# Side-chain substitutions in a minibinder against an Allomuricauda HPt domain

The target was an HPt (histidine phosphotransfer) domain-containing protein from Allomuricauda, and the sequence used may represent only one domain of it.

Target sequence: MATKITIQQFESQLKNAEQPFDIKNLLTECMGQVALLEELIRLFKQNVLEFIGNLKVHLTNEDMKGLAFACHKMKSGIKMMKAHGLLQIVEQIDLESKTGKDLKHLNFLYNHFIDEYSRLEKQIDRECDEMKNQ

Starting binder, 71 residues: DIIEILKLLAKATRDKNLRKEIRRIIEPLEKSGGGLDPEPLKKLIGIIIFIYYNNKEEEEEEEEEDEEDDD

Folding the sequences together gives this model.
């Protein structure tokens, strides 16, 4: 396709097309300390499972303030792991809980988060295994 | 002072593994002296604080379960 796009549009497409997670980058941020990285990953996974459970309860109870609080709490771990795909979903849940409050849309976003996390978890595990076998 | 913050976190945590990893980080920083790039250190501090608070939350949950009396 020979469509002309702006530099900003091209940069956005590269950012969105790149894998947001890179275990080597995270290891560098941990100053090469594998034990620190493994603890970070363990806690991230724990926080995601807690978020998934808490969101289910809040959706069932139609607790919009609970949804927003859970989203705020989850964002720090997602940003630390550079899980940009998950961040976009959590930001949409947070926005919907404060504006439209459409439960059908919220449940769609919730299931979308679970699907995206499942793919990310497999990527994390694969890259960790590859790092250890090198 | 980033090194002093790291020392305080190492002293405060009850997680022996976290303390050990923090001290492994402090040692080369003190040896290198000044001139360190602050951006990687800020990211490192964020990671350590995240781990510290999650470990502290787990410890507090365990203590609360043990301290709850069934009257």
């Amino acid at each position: 396709m020979a469509t002309k796009i702006t530099i900003q549009q091209f940069e956005s497409q590269l950012k969105n097309a790149e894998q947001p997670f890179d275990i080597k980058n995270l290891l560098t941020e941990c100053m090469g300390q594998v034990a620190l990285l493994e603890e970070l990953i363990r806690l991230f996974k724990q926080n995601v499972l807690e978020f998934i459970g808490n969101l289910k309860v809040h959706l069932t109870n139609e607790d919009m303030k609970g949804l927003a609080f859970a989203c705020h709490k989850m964002k720090s771990g997602i940003k630390m792991m550079k899980a940009h795909g998950l961040l976009q979903i959590v930001e949409q849940i947070d926005l919907e809980s404060k504006t439209g409050k459409d439960l059908k849309h919220l449940n769609f976003l919730y299931n979308h988060f679970i699907d995206e996390y499942s793919r990310l978890e497999k990527q994390i595990d694969r890259e960790c295994d590859e790092m250890k076998n090198q | 002072d980033i090194i002093e913050i790291l020392k305080l976190l190492a002293k405060a945590t009850r997680d022996k593994n976290l303390r050990k990893e923090i001290r492994r980080i402090i040692e080369p920083l003190e040896k290198s002296g000044g001139g360190l790039d602050p951006e990687p250190l800020k990211k490192l501090i964020g990671i350590i604080i995240f781990i510290y608070y999650n470990n502290k939350e787990e410890e507090e949950e365990e203590e609360e379960e043990d301290e709850e009396d069934d009257d």

The site was mostly helical and lay within target residues L26–E50 and K73–K82, which include hydrophobic, polar and charged side chains. Every structure and binding outcome described here was computed, not measured. Each design was made from the running best and compared with it, beginning with the starting binder, which had no reliably predicted position on the target.

## 1. L18→E + I47→F

Once L18→E + I47→F was in the sequence, predicted affinity was lower. The substitutions put a charge in place of a leucine in the binder's second helix and an aromatic ring in place of an isoleucine in its third. Neither sequence docked convincingly, so no contact could explain the difference, and the starting binder was retained.

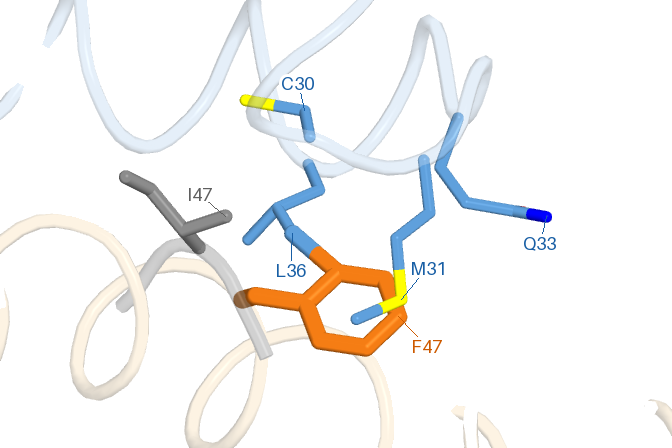
The binder's I47→F near target C30, M31, Q33 and L36, with the old side chain in gray, the new one in orange and target residues in blue. Only one of the repeated predictions is pictured each time, with dashes for its possible hydrogen bonds; the text counts only contacts that most of the models share.

## 2. L44→R + F50→Y + E57→Q

L44→R + F50→Y + E57→Q was predicted to be unfavorable for binding. Along the binder's third helix, it replaced a leucine with a positive residue, added a hydroxyl to a ring and neutralized an acid. The placement remained uncertain and the cause could not be traced. None was kept.

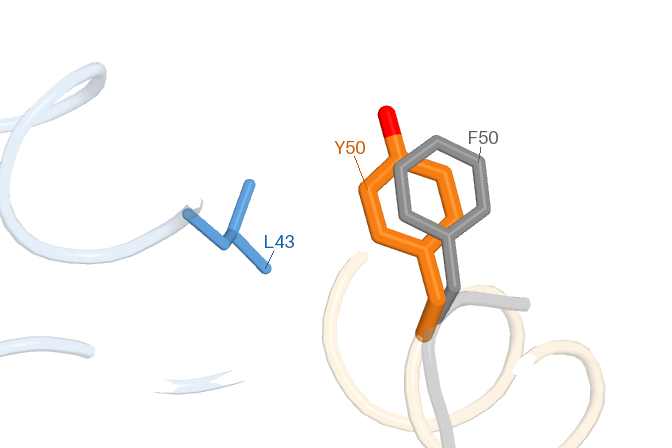
The binder's F50→Y beside target L43.

## 3. G46→L + I48→T

Owing to G46→L + I48→T, the modelled complex weakened. The binder's third helix gained bulk at one position and a smaller, more polar side chain at the other. There was again no dependable interface to interpret, and the starting binder remained the running best.

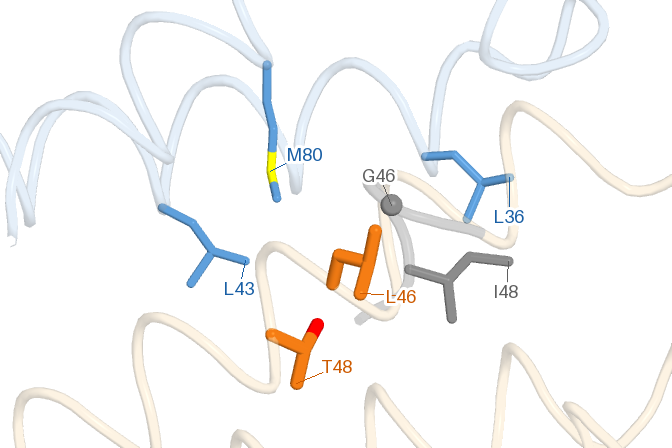
The binder's G46→L + I48→T with target L36, L43 and M80.

## 4. R24→K + K43→R + F50→W

With R24→K + K43→R + F50→W in the sequence, predicted affinity was much higher, and a well-defined complex appeared. In the binder's third helix, W50 lay against target L40, L43, G77 and M80 and hydrogen-bonded to S76. Binder R43 formed a salt bridge with target E29 and a hydrogen bond to the M80 backbone, although it sat near the like charge of K82. In the second helix, binder K24 rested on target Q33.

Tryptophan offers a broader surface than phenylalanine and adds a hydrogen-bond donor, while arginine can engage several acceptors more readily than lysine. Both plausibly helped to fix the orientation, but no substitution was tested alone. All three were carried forward as the running best.

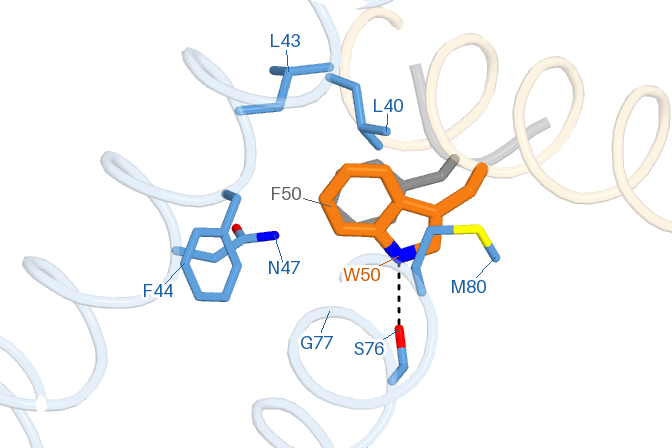
The binder's F50→W among target L40, L43, F44, N47, S76, G77 and M80.

## 5. D37→S + I51→V

D37→S + I51→V was unfavorable for predicted binding. Binder position 37, in a loop, made no lasting target contact with either side chain. In the third helix, V51 kept the isoleucine's contacts with target L36, L40 and L43 and added E39, while binder I47 exchanged target L40 for L36. Valine is one carbon smaller and may have filled this leucine patch less well here. The pair was discarded.

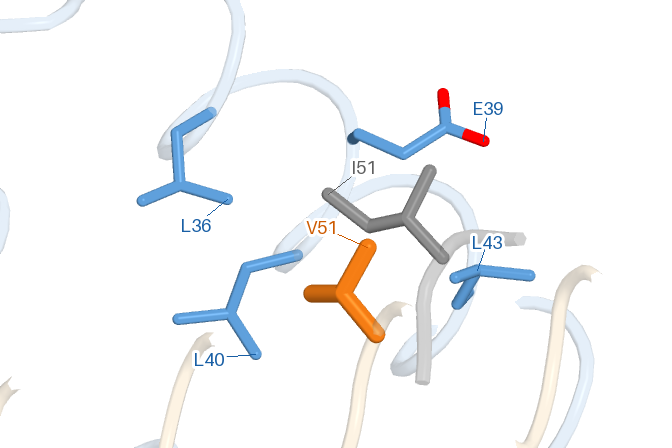
The binder's I51→V facing target L36, E39, L40 and L43.

## 6. L18→V + I51→V

As a result of L18→V + I51→V, the computed complex weakened. Binder L18 had only grazed target L36, and V18 lost that touch. Binder V51 again met target E39 as well as the leucines, and binder I47 gained L36. Shortening two side chains around the same target leucine may have loosened the fit. The running best was still design 4.

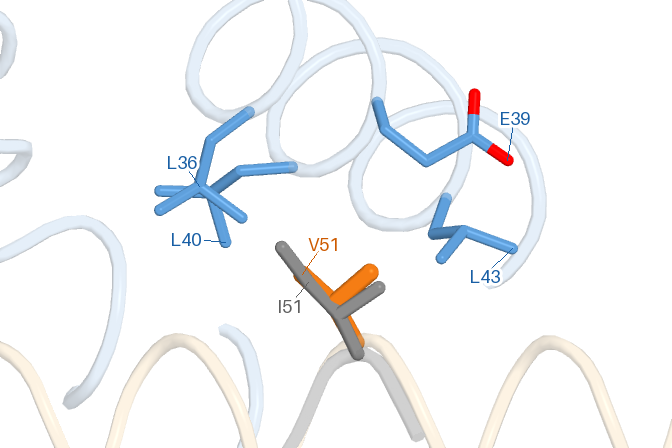
The binder's I51→V with target L36, E39, L40 and L43.

## 7. R43→L + I47→E

Once R43→L + I47→E was introduced, expected affinity was much lower, and the binder no longer had a clear position. Leucine could supply neither binder R43's salt bridge to target E29 nor its hydrogen bond to the M80 backbone. Binder I47 had lain against target E29, C30, L40 and M80, where a glutamate would place negative charge beside an acid and against nonpolar surface. Either mismatch could explain the result, and neither substitution was kept.

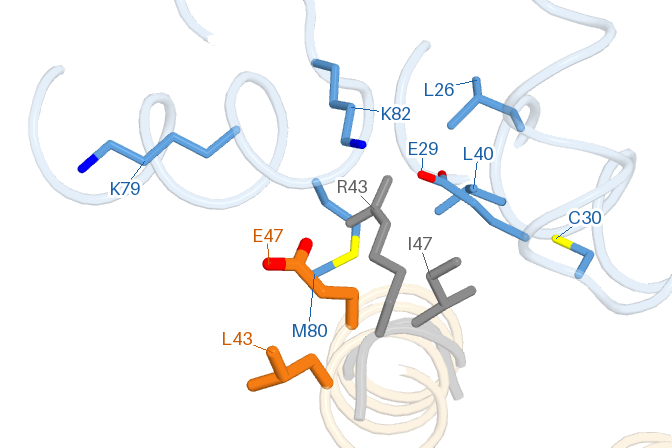
The binder's R43→L + I47→E near target E29, C30, L40, M80 and K82.

## 8. P28→R + L44→V + I51→V

P28→R + L44→V + I51→V was computed to be strongly unfavorable, leaving no trustworthy docking. Binder P28 had brushed target M31, binder L44 had covered target C30 and M31, and binder I51 had met the leucine patch. The valines shortened the helix's hydrophobic reach, while arginine brought a long, charged side chain toward the methionine. Their effects could not be separated, and the design was set aside.

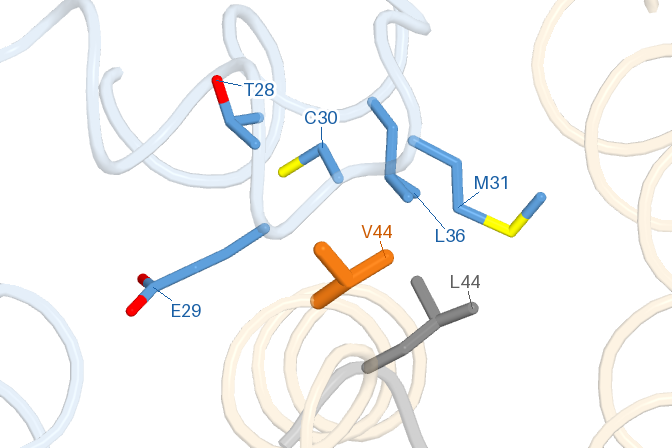
The binder's L44→V near target E29, C30, M31 and L36.

## 9. I51→V + N55→L

Owing to I51→V + N55→L, the predicted complex strengthened. Binder N55 had made only glancing contact with target E39, R42 and L43, whereas L55 settled against E39 and L43. Binder V51 stayed on target L36, L40 and L43, this time without E39. Binder I47 moved from target L40 to L36, and binder D15 was no longer near the like charge of target E39.

Because I51→V had previously appeared only in designs that ranked worse, the leucine was the likelier contributor. One helical turn from V51, it may have extended the nonpolar face and complemented the smaller valine, though it was not tested alone. Both substitutions entered the running best.

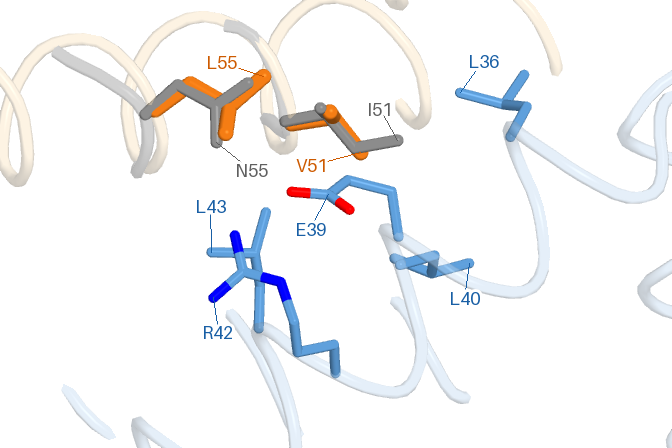
The binder's I51→V + N55→L against target L36, E39, L40, R42 and L43.

## 10. R43→H + L44→Q + E58→R

With R43→H + L44→Q + E58→R in place, modelled affinity was much lower. Binder H43 hydrogen-bonded to target E29 and the M80 backbone but lacked arginine's salt bridge and its packing against M80. Binder Q44 retained target M31 but exchanged C30 for E29. Binder R58 gave up the salt bridge to target R42, forming one with E50 and hydrogen bonds to Q46 and N47.

Elsewhere, some packing was gained, but binder I25, L29 and L55 lost target Q33, M31 and E39, respectively. The new polar contacts apparently did not repay the losses, and design 9 was retained.

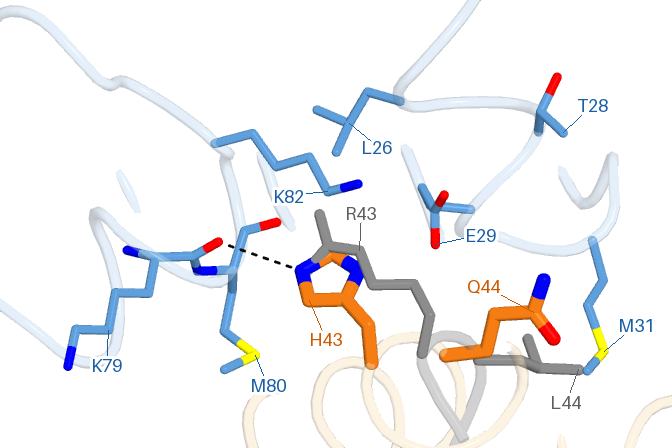
The binder's R43→H + L44→Q near target E29, M31, M80 and K82.

## 11. L18→M + I25→K + R43→H

L18→M + I25→K + R43→H was highly unfavorable in the prediction, and the binder's placement became uncertain. Binder L18 had been marginal to target L36, but binder I25 had rested on target Q33, and lysine replaced its compact surface with a flexible, charged one. Histidine, shorter than arginine and usually neutral, was again probably a poor partner for target E29. The substitutions were dropped.

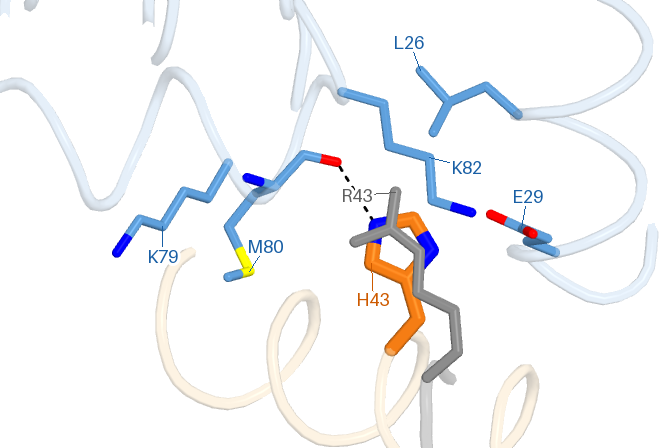
The binder's R43→H beside target L26, E29, K79, M80 and K82.

## 12. R43→T + V51→F

Through R43→T + V51→F, the modelled complex weakened greatly and lost its defined arrangement. Threonine lacked the length and charge with which binder R43 had linked target E29 and M80. Phenylalanine may also have crowded target L36, L40 and L43, which had accommodated smaller aliphatic residues at binder position 51. The running best was unchanged.

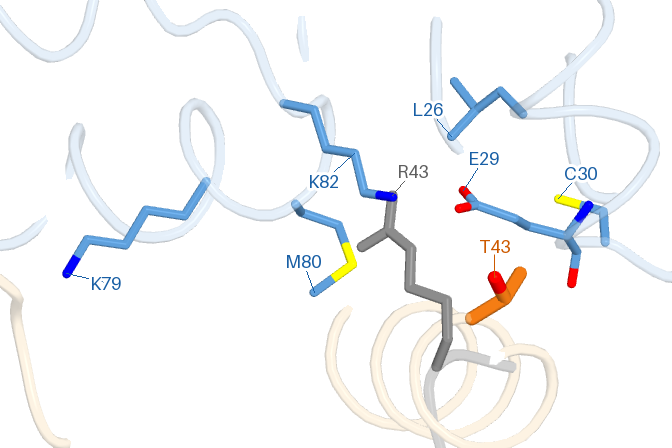
The binder's R43→T near target E29, C30, M80 and K82.

## 13. E21→L + E57→S

Once E21→L + E57→S was in the sequence, predicted affinity was much lower, and no credible docking remained. Binder E21, in the second helix, had lain against target A35, and binder E57, in the third, had formed a salt bridge with target K73. Serine could not maintain that bridge, and leucine may have fitted poorly near A35, but these contacts did not readily account for so large a loss. Neither substitution was adopted.

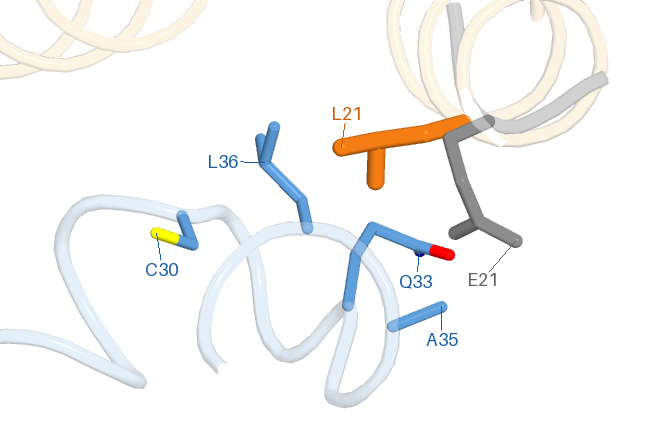
The binder's E21→L near target C30, Q33, A35 and L36.

## 14. L44→E + I47→V

L44→E + I47→V was expected to be very unfavorable for binding, and the complex could not be reliably modelled. Binder L44 had covered target C30 and M31, and binder I47 had reached target E29, C30, L36 and M80. Glutamate brought an acid to sulfur-containing side chains close to target E29, while valine reduced the neighboring hydrophobic surface. Both probably disturbed the same patch, and the pair was rejected.

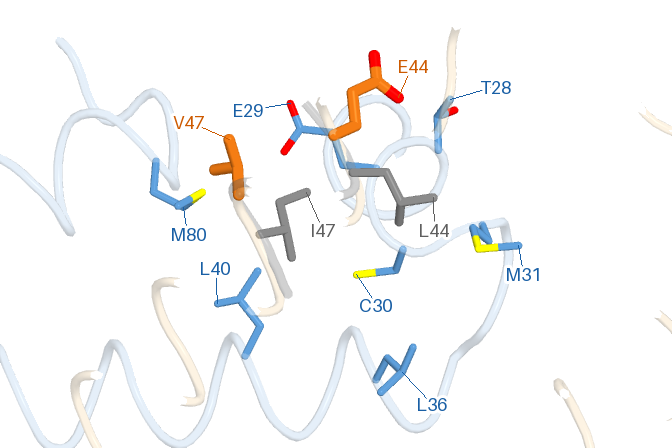
The binder's L44→E + I47→V with target E29, C30, M31, L36 and M80.

## 15. E21→T + E30→K

Owing to E21→T + E30→K, the computed complex strengthened. Binder T21 lay against target Q33, where the glutamate had met A35, and binder I48 gained contact with target L36. Binder position 30 had no persistent target contact before or after.

A small, uncharged polar residue may have let the second helix sit more closely. The charge reversal at position 30 could also have helped, since both changes made the acidic binder less negative opposite a site containing several glutamates. Neither explanation was isolated, and both substitutions joined the running best.

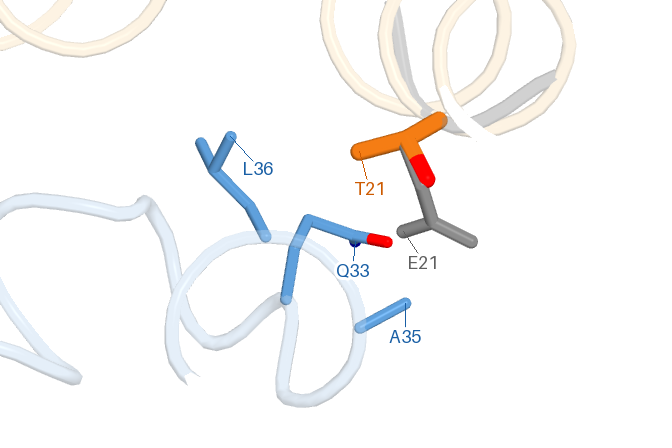
The binder's E21→T beside target Q33, A35 and L36.

## 16. E57→R + D71→N

With E57→R + D71→N in the sequence, predicted affinity was essentially unchanged. Binder R57 lost the salt bridge to target K73, now a nearby like charge, but formed one with target E50 and hydrogen-bonded to N47. With both charges within reach, one pairing apparently compensated for the other. Binder position 71, at the chain's end, stayed clear of the target. Design 15 remained the running best.

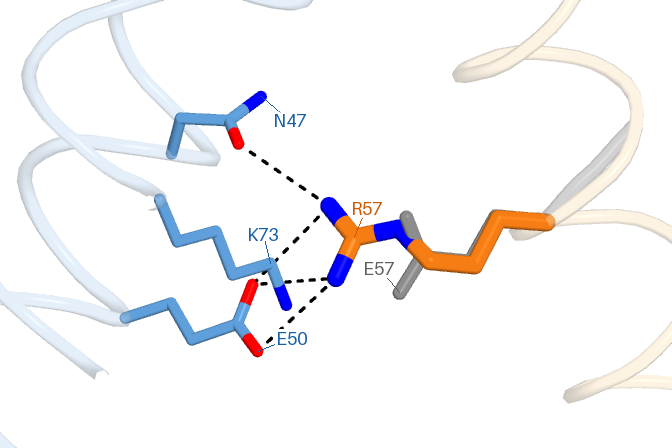
The binder's E57→R among target N47, E50 and K73.

## 17. I2→V + D37→S

I2→V + D37→S was approximately neutral for predicted binding. Neither binder position, one in the first helix and one in a loop, engaged the target consistently before or after. This suggested, without proving, that the loss in design 5 had come from I51→V. The pair was not carried forward.

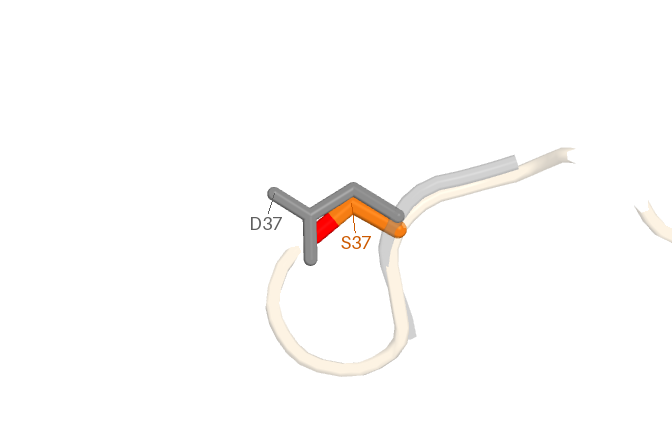
The binder's D37→S, with no target residue near enough to be shown.

## 18. L29→M + L55→F + E57→K

Because of L29→M + L55→F + E57→K, the modelled complex weakened sharply. Binder M29 only skimmed target M31, on which the leucine had rested, and binder F55 met target E39 in place of L43. Binder K57 lost the bridge to target K73 and, unlike arginine in design 16, made only faint contact with target N47 and E50. Binder T21 gained target L36, but this apparently could not offset poorer contacts in both helices. None was retained.

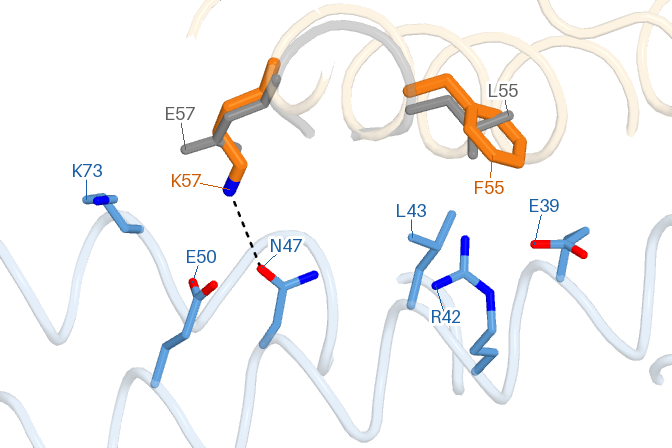
The binder's L55→F + E57→K near target E39, L43, N47, E50 and K73.

## 19. R43→Y + I47→L + L55→T

Once R43→Y + I47→L + L55→T was present, expected affinity was much lower, and the binding position was unresolved. Tyrosine could not reproduce binder R43's charge pairing with target E29. Leucine altered the branching of binder I47, which had fitted against target C30, L36 and M80, and threonine offered target L43 less nonpolar surface than binder L55 had. Any of these may have contributed, and the running best stood.

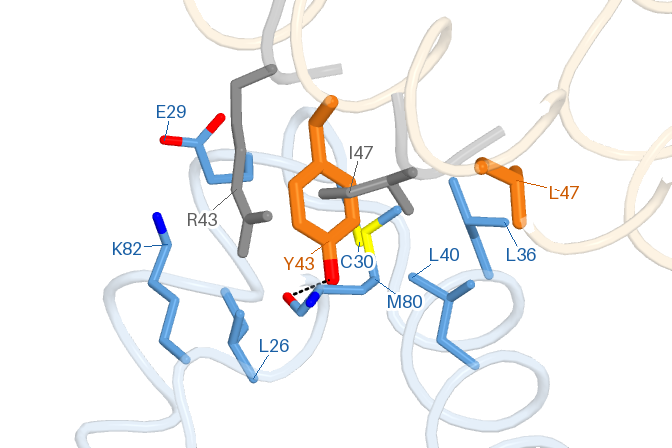
The binder's R43→Y + I47→L with target E29, C30, L36, L40, M80 and K82.

## What the target wanted from a binder

Design 15 was the overall best, with a confidently modelled interface and much stronger predicted binding than the starting binder. It carried E21→T + R24→K + E30→K + K43→R + F50→W + I51→V + N55→L.

Final binder: DIIEILKLLAKATRDKNLRKTIRKIIEPLKKSGGGLDPEPLKRLIGIIIWVYYNLKEEEEEEEEEDEEDDD

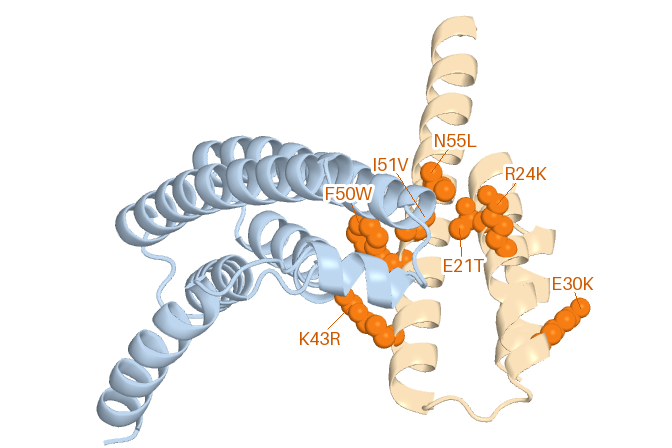
The whole final complex, with the target in pale blue, the binder in pale orange and the side chains that differ from the start as orange spheres.

The predictions favored a hydrophobic face on the binder's third helix, with charged residues at its ends. Binder W50 supplied a large ring against target L40, L43, F44, G77 and M80, and a hydrogen bond to S76. Around it, aliphatic side chains suited the nonpolar surface: binder L44 on target C30 and M31, binder I47 on target C30, L36 and M80, binder I48 on target L36, and binder V51 with L55 on the leucine patch. Valine at 51 was favored only once leucine occupied 55.

At one end, the predictions favored arginine at binder position 43, long and charged enough to link target E29 with the M80 backbone. At the other, binder N54 hydrogen-bonded to target N47, and binder E57 and E58 paired with target K73 and R42. Arginine, which found another salt bridge, was tolerated at 57. On the second helix, binder T21, K24 and I25 covered target Q33, while binder P28 and L29 covered target M31.

Although substitutions were always tested in combination, the predictions consistently disfavored designs that replaced binder R43, L44 or I47, put polar or charged residues on the hydrophobic face, or placed phenylalanine at binder position 51 or 55.